# Editing a minibinder against an Entamoeba USP domain-containing protein

The target was a USP domain-containing protein from Entamoeba, and the sequence used here may represent one domain of it. Its binding site joined a helix near the N-terminus, neighbouring loops and several strands into a largely hydrophobic surface dotted with polar and charged side chains.

Target sequence: METTTMHDFMVSLQKHINEALISDEEDGCPLNGILITTNQCLNCNIEWTQSASPFFITIEKNIDIQIDSVQKAIISFLEAHYCSRKQCGVCNKDLMVINEYLFAPKILCVELAHLDVPLNLGKSIVVNGMEYDCIAAIYKRNNVLYSTRLSSTNEWIYSDPSIGELLQSDDIQFTFFRQKPSYLHDL

Starting minibinder, 63 residues: QFFFPFEANEEGMKKEAANIILHILKDMKDDDEFDFNFFGGFDDRDFDELAEYFIESYKEEKQ

Computed backbone of the complex, before any changes:
Amino acid sequence: METTTMHDFMVSLQKHINEALISDEEDGCPLNGILITTNQCLNCNIEWTQSASPFFITIEKNIDIQIDSVQKAIISFLEAHYCSRKQCGVCNKDLMVINEYLFAPKILCVELAHLDVPLNLGKSIVVNGMEYDCIAAIYKRNNVLYSTRLSSTNEWIYSDPSIGELLQSDDIQFTFFRQKPSYLHDL
Amino acid sequence: QFFFPFEANEEGMKKEAANIILHILKDMKDDDEFDFNFFGGFDDRDFDELAEYFIESYKEEKQ
């Protein structure tokens, strides 16, 4: 048995955390949103939709779109694109997918599979019309694992002294974003 | 010493991901932004111990 990918572990983690919350009032974890996926096989001309509450989204390279930021990476996931992880059950060609949040998660976790994009930790992003701030990241630098997260006192823990921006070469693995309250528009 | 470099690829990353998620959930519960219980609440349990539990559960699932 070989070691499995982080994707499979994150799916297992989602299961265990959600099971631990099953008896509480709001059964949803803050990482759970409601994601509607439309799948289309352009070769067989079939289409179907499904809903899920994933803990995280996985963004892969899209050969048709140049992606130079995490913001663009997330946008490309939500627009029509081919997904290398989904194949048509009839013809085995890659599916065209469109993702839409019916309800965006309070904590958006993003797996960045080999995108080689930088991240400005201080820059907000917009997803589903709502602003998000980065609160944590996991990255590799020279084959050493690093992580950083924002503490409850708004201080970055495990920060490299130069942290404020993760570079393209930092091989970002995961990013975590916290949704800003909507009432902040009055400021 | 930084992190353990030859452990960094998979097991270290799993441990970091679980720890980050547990800290985020704890902070949200402490801020009253998300009201839930988790194994009888977030008492003084070591998050490293919880992360190891999740990793071992995953390994059992994979055989």

The binder's first helix lay against the target's helix and strands, reaching target residues such as M6, I138 and F176. The following loop met target L21 and P30, and the second helix ran beside target F9, L13 and H16. Each trial made one or more replacements in the best design so far. All structures and binding changes described here were computed, not measured.

## Trial 1: K14E/E33A/Y58F/K62P

With K14E/E33A/Y58F/K62P, the binder was predicted to hold the target about as firmly as before. Binder E14 kept its contact with target F9 but lost M6, and A33 gave up the salt bridge to target R178. Binder F58 still lay against target D8, F9 and S12 and added T5, while P62 made no lasting contact.

The salt bridge from position 33 therefore looked dispensable, although the other changes could have masked a cost. The starting design was kept.

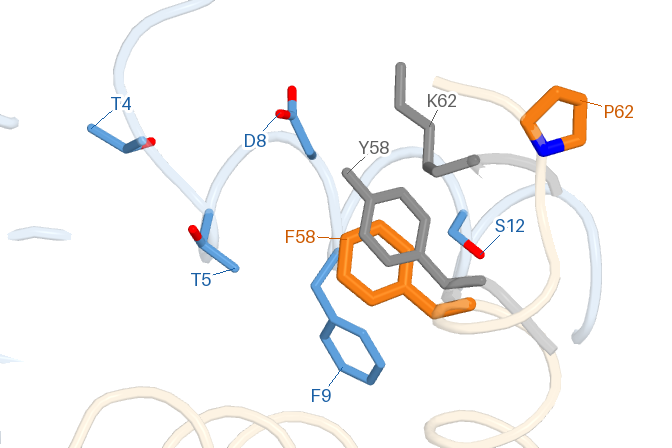
Binder replacements Y58F and K62P near target T4, T5, D8, F9 and S12, with old side chains in gray, new ones in orange and target residues in blue. These views use one predicted model apiece and draw its polar contacts as dashes; a bond that most other predictions lack is treated as absent in the text.

## Trial 2: E16G/I21L/E33K/F54L

Computed against the starting design, E16G/I21L/E33K/F54L was strongly negative for binding. The variant could not be placed reliably on the target, leaving only the old contacts as clues.

Binder E16 had rested on target I138 and hydrogen-bonded to S147. Glycine removes that side chain and tends to destabilize helices, while lysine at binder position 33 would put a positive charge near target R178. Binder I21 and F54 had both made hydrophobic contacts that leucine could reshape. No single replacement could be blamed, and the set was dropped.

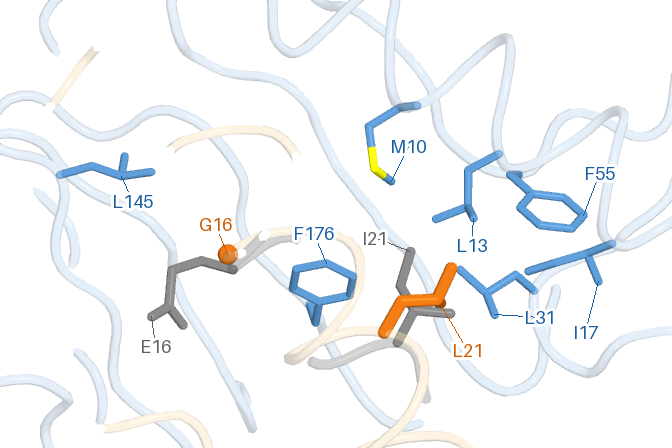
Binder replacements I21L and E16G, with target residues including M10, L31, L145 and F176.

## Trial 3: F3L

Introduced into the binder, F3L improved the predicted affinity. Neither phenylalanine nor leucine at this loop position touched the target consistently, so direct contacts did not explain the gain.

Elsewhere, binder N9 gained a hydrogen bond to the backbone of target L145, binder A18 met target L13, and binder M13 traded target Q173 and F174 for Y146. Binder F38 lost its contact with target I17. The benefit may have come from a small adjustment in how the binder sat. F3L was carried forward.

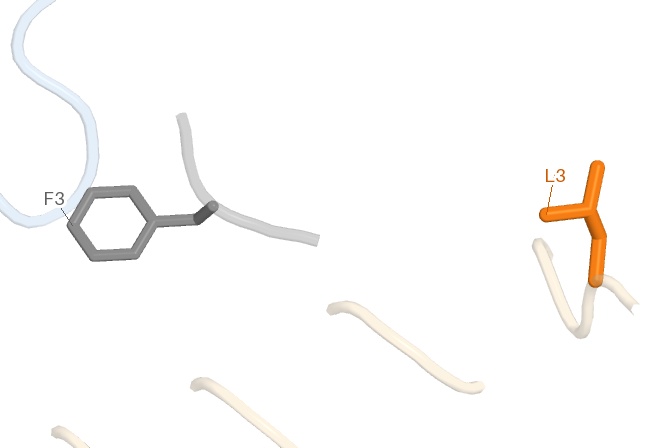
Binder replacement F3L, with the old binder laid onto the new pose and no target residue near enough to draw.

## Trial 4: A17E/F54I/E61K/K62I

The A17E/F54I/E61K/K62I variant was predicted to lower affinity sharply, and it yielded no dependable bound structure. Binder A17 had sat just within reach of target M6, F9, M10, L13 and I138, an oily setting that would probably suit glutamate poorly.

Binder E61 and K62 had formed salt bridges with target K15 and D8, respectively, which the new side chains could not reproduce. The ring of binder F54, which had covered target L13, H16 and I17, was also gone. Any of these changes might have contributed, and none was retained.

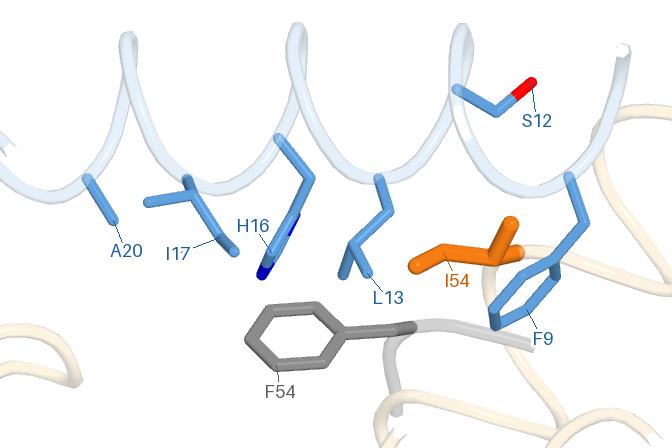
Binder replacement F54I beside target F9, S12, L13, H16, I17 and A20.

## Trial 5: I21V

The prediction for I21V was affinity-neutral. In the binder's first helix, I21 had contacted target L13, I17, L31 and F176. Valine, shorter by one carbon, kept target I17 and F176 and picked up F55 while losing the others. A smaller branched hydrophobic residue apparently served about as well, and the best design so far kept isoleucine.

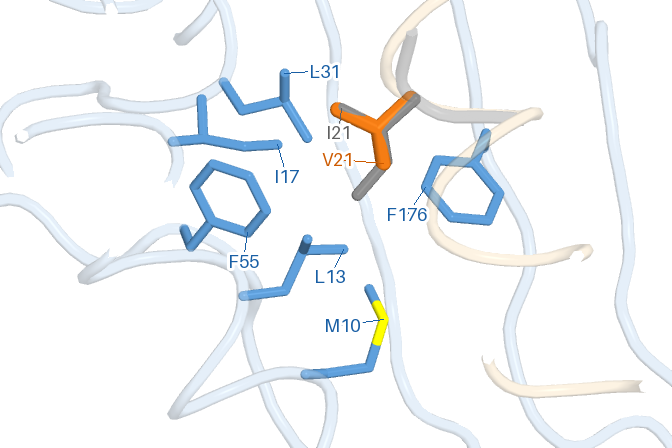
Binder replacement I21V among target M10, L13, I17, L31, F55 and F176.

## Trial 6: I20Q/H23Q/F36L/F54Y

With I20Q/H23Q/F36L/F54Y, the binder was expected to hold the target far less firmly. No trustworthy arrangement of the complex emerged.

Binder I20 had nestled against target A136, I138 and F176, where a polar glutamine could be costly to bury. Binder H23 had hydrogen-bonded to target R149, binder F36 had touched target L21, and binder F54 had faced the target helix. Lost hydrophobic packing was a plausible cause, but the effects could not be separated. The variant was set aside.

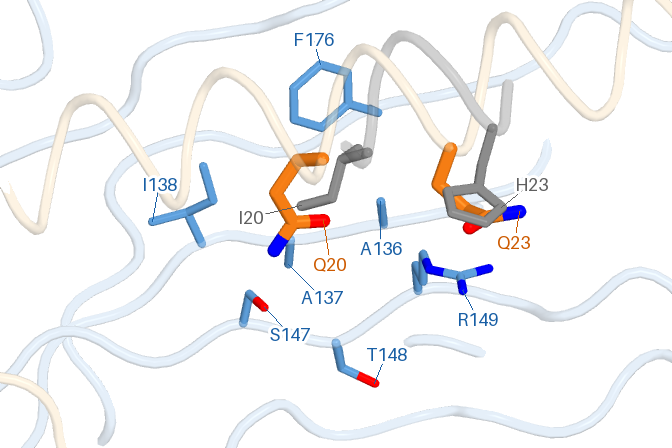
Binder replacements I20Q and H23Q, laid onto the earlier design's pose, with target residues including A136, I138, R149 and F176.

## Trial 7: A18L/I24D/F34W/E61F

Compared with the best design so far, A18L/I24D/F34W/E61F came out heavily negative for computed binding. Its position on the target was uncertain.

Binder I24 had been surrounded by target I107, I135 and F176, which offer little to compensate for burying an aspartate. Phenylalanine at binder position 61 could not maintain the polar bonds to target S12, K15 and H16. The larger binder residues L18 and W34 might also have crowded target L13 and the loop around P30. These remained possibilities, and the set was not kept.

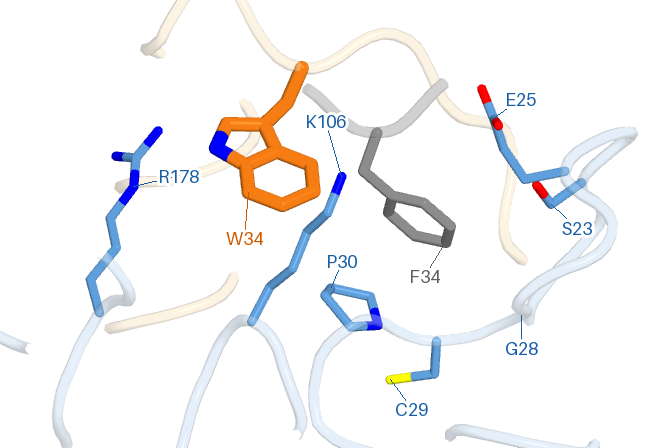
Binder replacement F34W, laid onto the earlier design's pose, with target residues including S23, E25, G28, C29 and P30.

## Trial 8: A17V/D31E/G40D/F54L

Introducing A17V/D31E/G40D/F54L gave an improved modelled affinity. Where binder A17 had only grazed the target, V17 packed against target M6, M10, I138 and F174. Binder E31 preserved the salt bridge to target R178, and D40, like the glycine before it, had no stable contact. Binder L54 kept target L13 and H16 but lost I17.

Nearby, binder M13 returned to target Q173 and F174 and binder E16 gained contact with target I138, while binder N9 lost its hydrogen bond. Valine filling spare hydrophobic space was an appealing explanation, though it was never tested alone. All four replacements joined F3L in the best design so far.

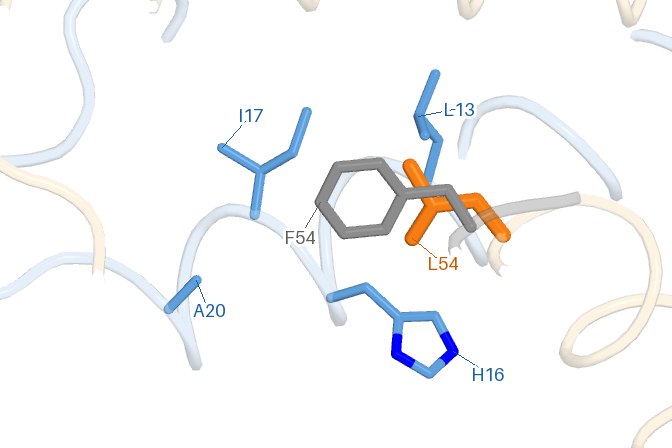
Binder replacement F54L next to target L13, H16, I17 and A20.

## Trial 9: M13L

The M13L variant was predicted to preserve affinity. Leucine in the binder's first helix retained methionine's contacts with target M6, L145 and F174, and exchanged Q173 for I138. The two side chains are similar in size and both nonpolar, which probably let either cover this patch. With no clear gain, methionine stayed.

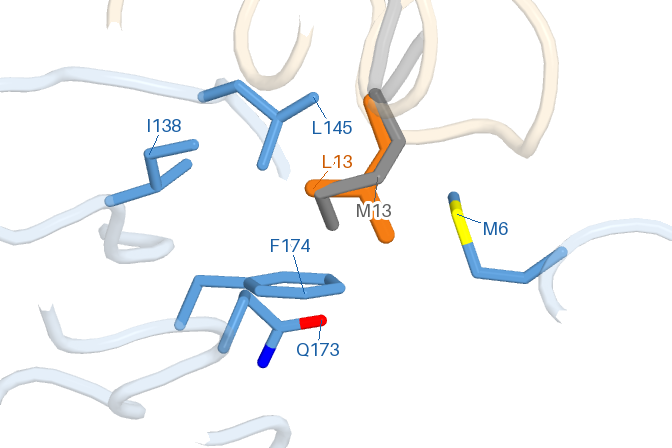
Binder replacement M13L among target M6, I138, L145, Q173 and F174.

## Trial 10: M13N/K14M/L54V/Y58L

For M13N/K14M/L54V/Y58L, the prediction was a large reduction in affinity. Binder N13 kept only target L145, losing M6, Q173 and F174. Binder M14, V54 and L58 all found partners along the target's N-terminal region, but the binder as a whole shifted. Its H23 lost the hydrogen bond to target R149, and its I20 parted from target A136.

A short polar residue at position 13 and the loss of the ring at 58 may both have weakened the fit, although neither was isolated. The best design so far was unchanged.

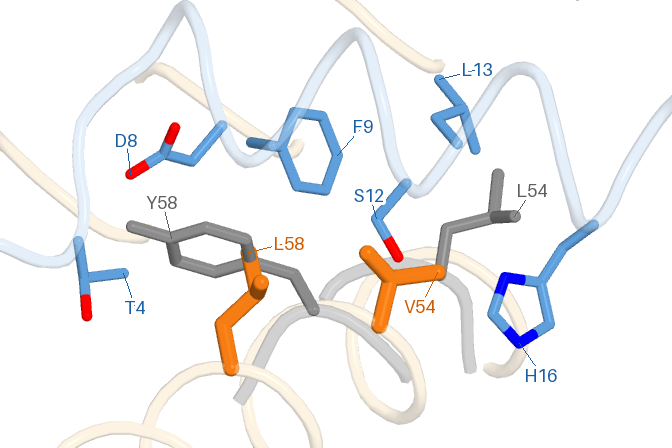
Binder replacements Y58L and L54V, with the old binder laid onto the new pose, beside target T4, D8, F9, S12, L13 and H16.

## Trial 11: I21V

With I21V, now made in the design containing V17 and L54, the modelled binder held the target about as firmly. Both isoleucine and valine contacted target L31 and F176. A similar result in two backgrounds suggested that the extra carbon contributed little here. Isoleucine again remained.

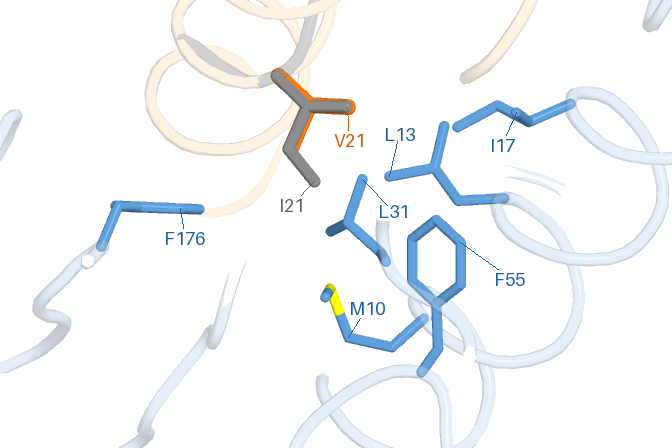
Binder replacement I21V with target M10, L13, I17, L31, F55 and F176.

## Trial 12: K14M

Computed against the best design so far, K14M was essentially flat for binding. Lysine in the binder's first helix had touched target M6 and F9, whereas methionine touched only F9. Together with the neutral set containing K14E, this suggested that a positive charge was not needed at this position. The replacement was not adopted.

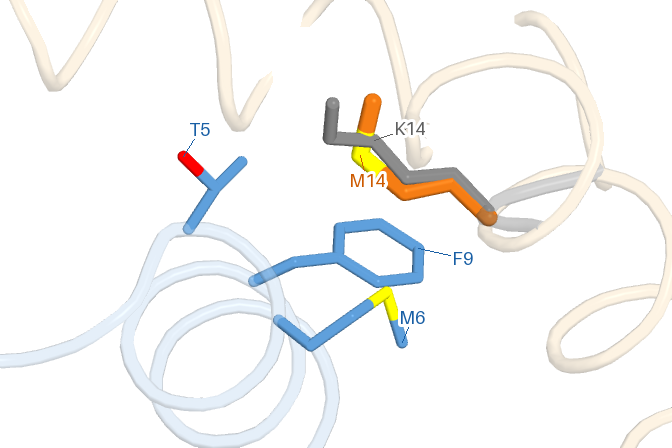
Binder replacement K14M near target T5, M6 and F9.

## Trial 13: F36M

Placed in the binder's connecting loop, F36M compromised the predicted affinity. Phenylalanine had spanned target I17, A20, L21 and P30. Methionine kept target L21 but otherwise lay against D27 and G28. Farther away, binder M13 lost target Q173 and F174 and binder E16 lost target I138, although some new contacts formed.

The broad, rigid ring probably covered the hydrophobic junction of the target's helix and loop better than a flexible chain could. Phenylalanine was retained.

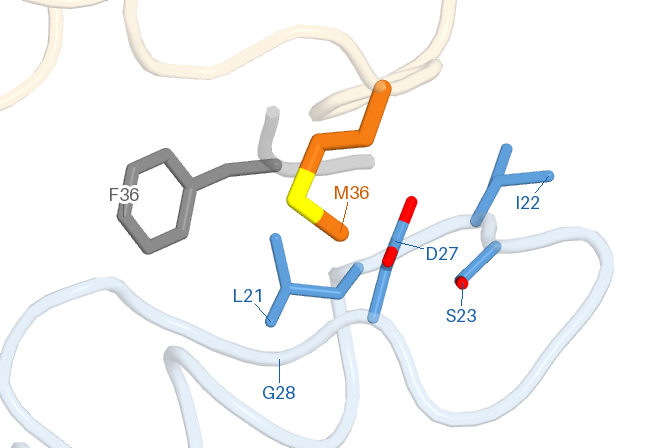
Binder replacement F36M, with the old binder laid onto the new pose, near target L21, I22, S23, D27 and G28.

## Trial 14: F6Y

The F6Y variant was modelled as affinity-preserving. In the binder's N-terminal loop, F6 had only brushed target L145, while Y6 formed a backbone-to-backbone hydrogen bond with it. That bond did not involve the new hydroxyl, and it may have done little more than replace bonds to water. The best design so far kept F6.

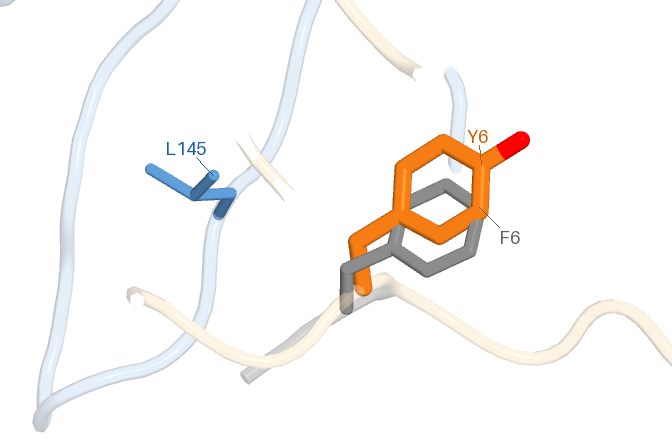
Binder replacement F6Y beside target L145.

## Trial 15: L54D

The prediction for L54D was a steep loss of affinity. Aspartate in the binder's second helix still touched target L13 and H16, just as leucine had. Elsewhere some contacts were gained, but binder H23 lost its hydrogen bond to target R149, and binder F36 and N37 lost packing with target I17 and A20, respectively.

Having the same neighbours did not guarantee the same benefit: pressing a charged group against target L13 probably carried a cost for shedding water. Leucine stayed.

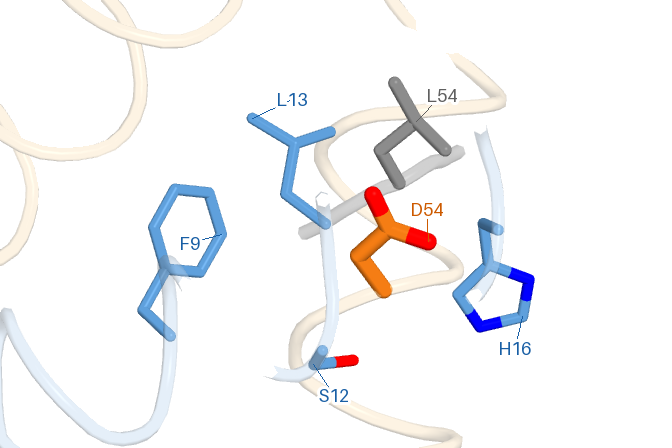
Binder replacement L54D with target F9, S12, L13 and H16.

## The final design: F3L/A17V/D31E/G40D/F54L

The best design overall came from trial 8 and carried F3L/A17V/D31E/G40D/F54L. It was predicted to bind better than the start, and its interface was modelled with confidence.

Final sequence: QFLFPFEANEEGMKKEVANIILHILKDMKDEDEFDFNFFDGFDDRDFDELAEYLIESYKEEKQ

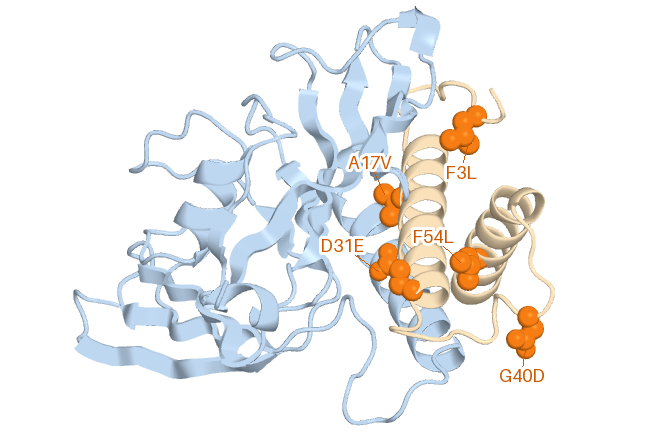
The whole final complex, with the target in pale blue, the binder in pale orange and side chains that differ from the start as orange spheres.

## What this target wants from a binder

The predictions favored a hydrophobic face on the binder's first helix, made of M13, V17, I20, I21, I24, L25 and M28, over a target surface that included M6, P30, I107, I138, F174 and F176. Leucine was tolerated at binder position 13 and valine at 21. In the binder's loop, phenylalanine was preferred to methionine at 36. On the second helix, the favored designs had leucine or phenylalanine at 54, against target L13 and H16, and an aromatic ring at 58, against target F9.

Polar contacts bordered this core: binder E16 with target S147, binder H23 with target R149, binder E31 and E33 with target R178, and binder E61 with target S12, K15 and H16. Their individual worth was not established.

The clearest things to avoid, according to the predictions, were aspartate at binder position 54 and methionine in place of the ring at 36. Polar or charged residues at binder positions 13, 17, 20 and 24, and charge reversals at 33 and 61, also accompanied large predicted losses, though only in combination with other replacements.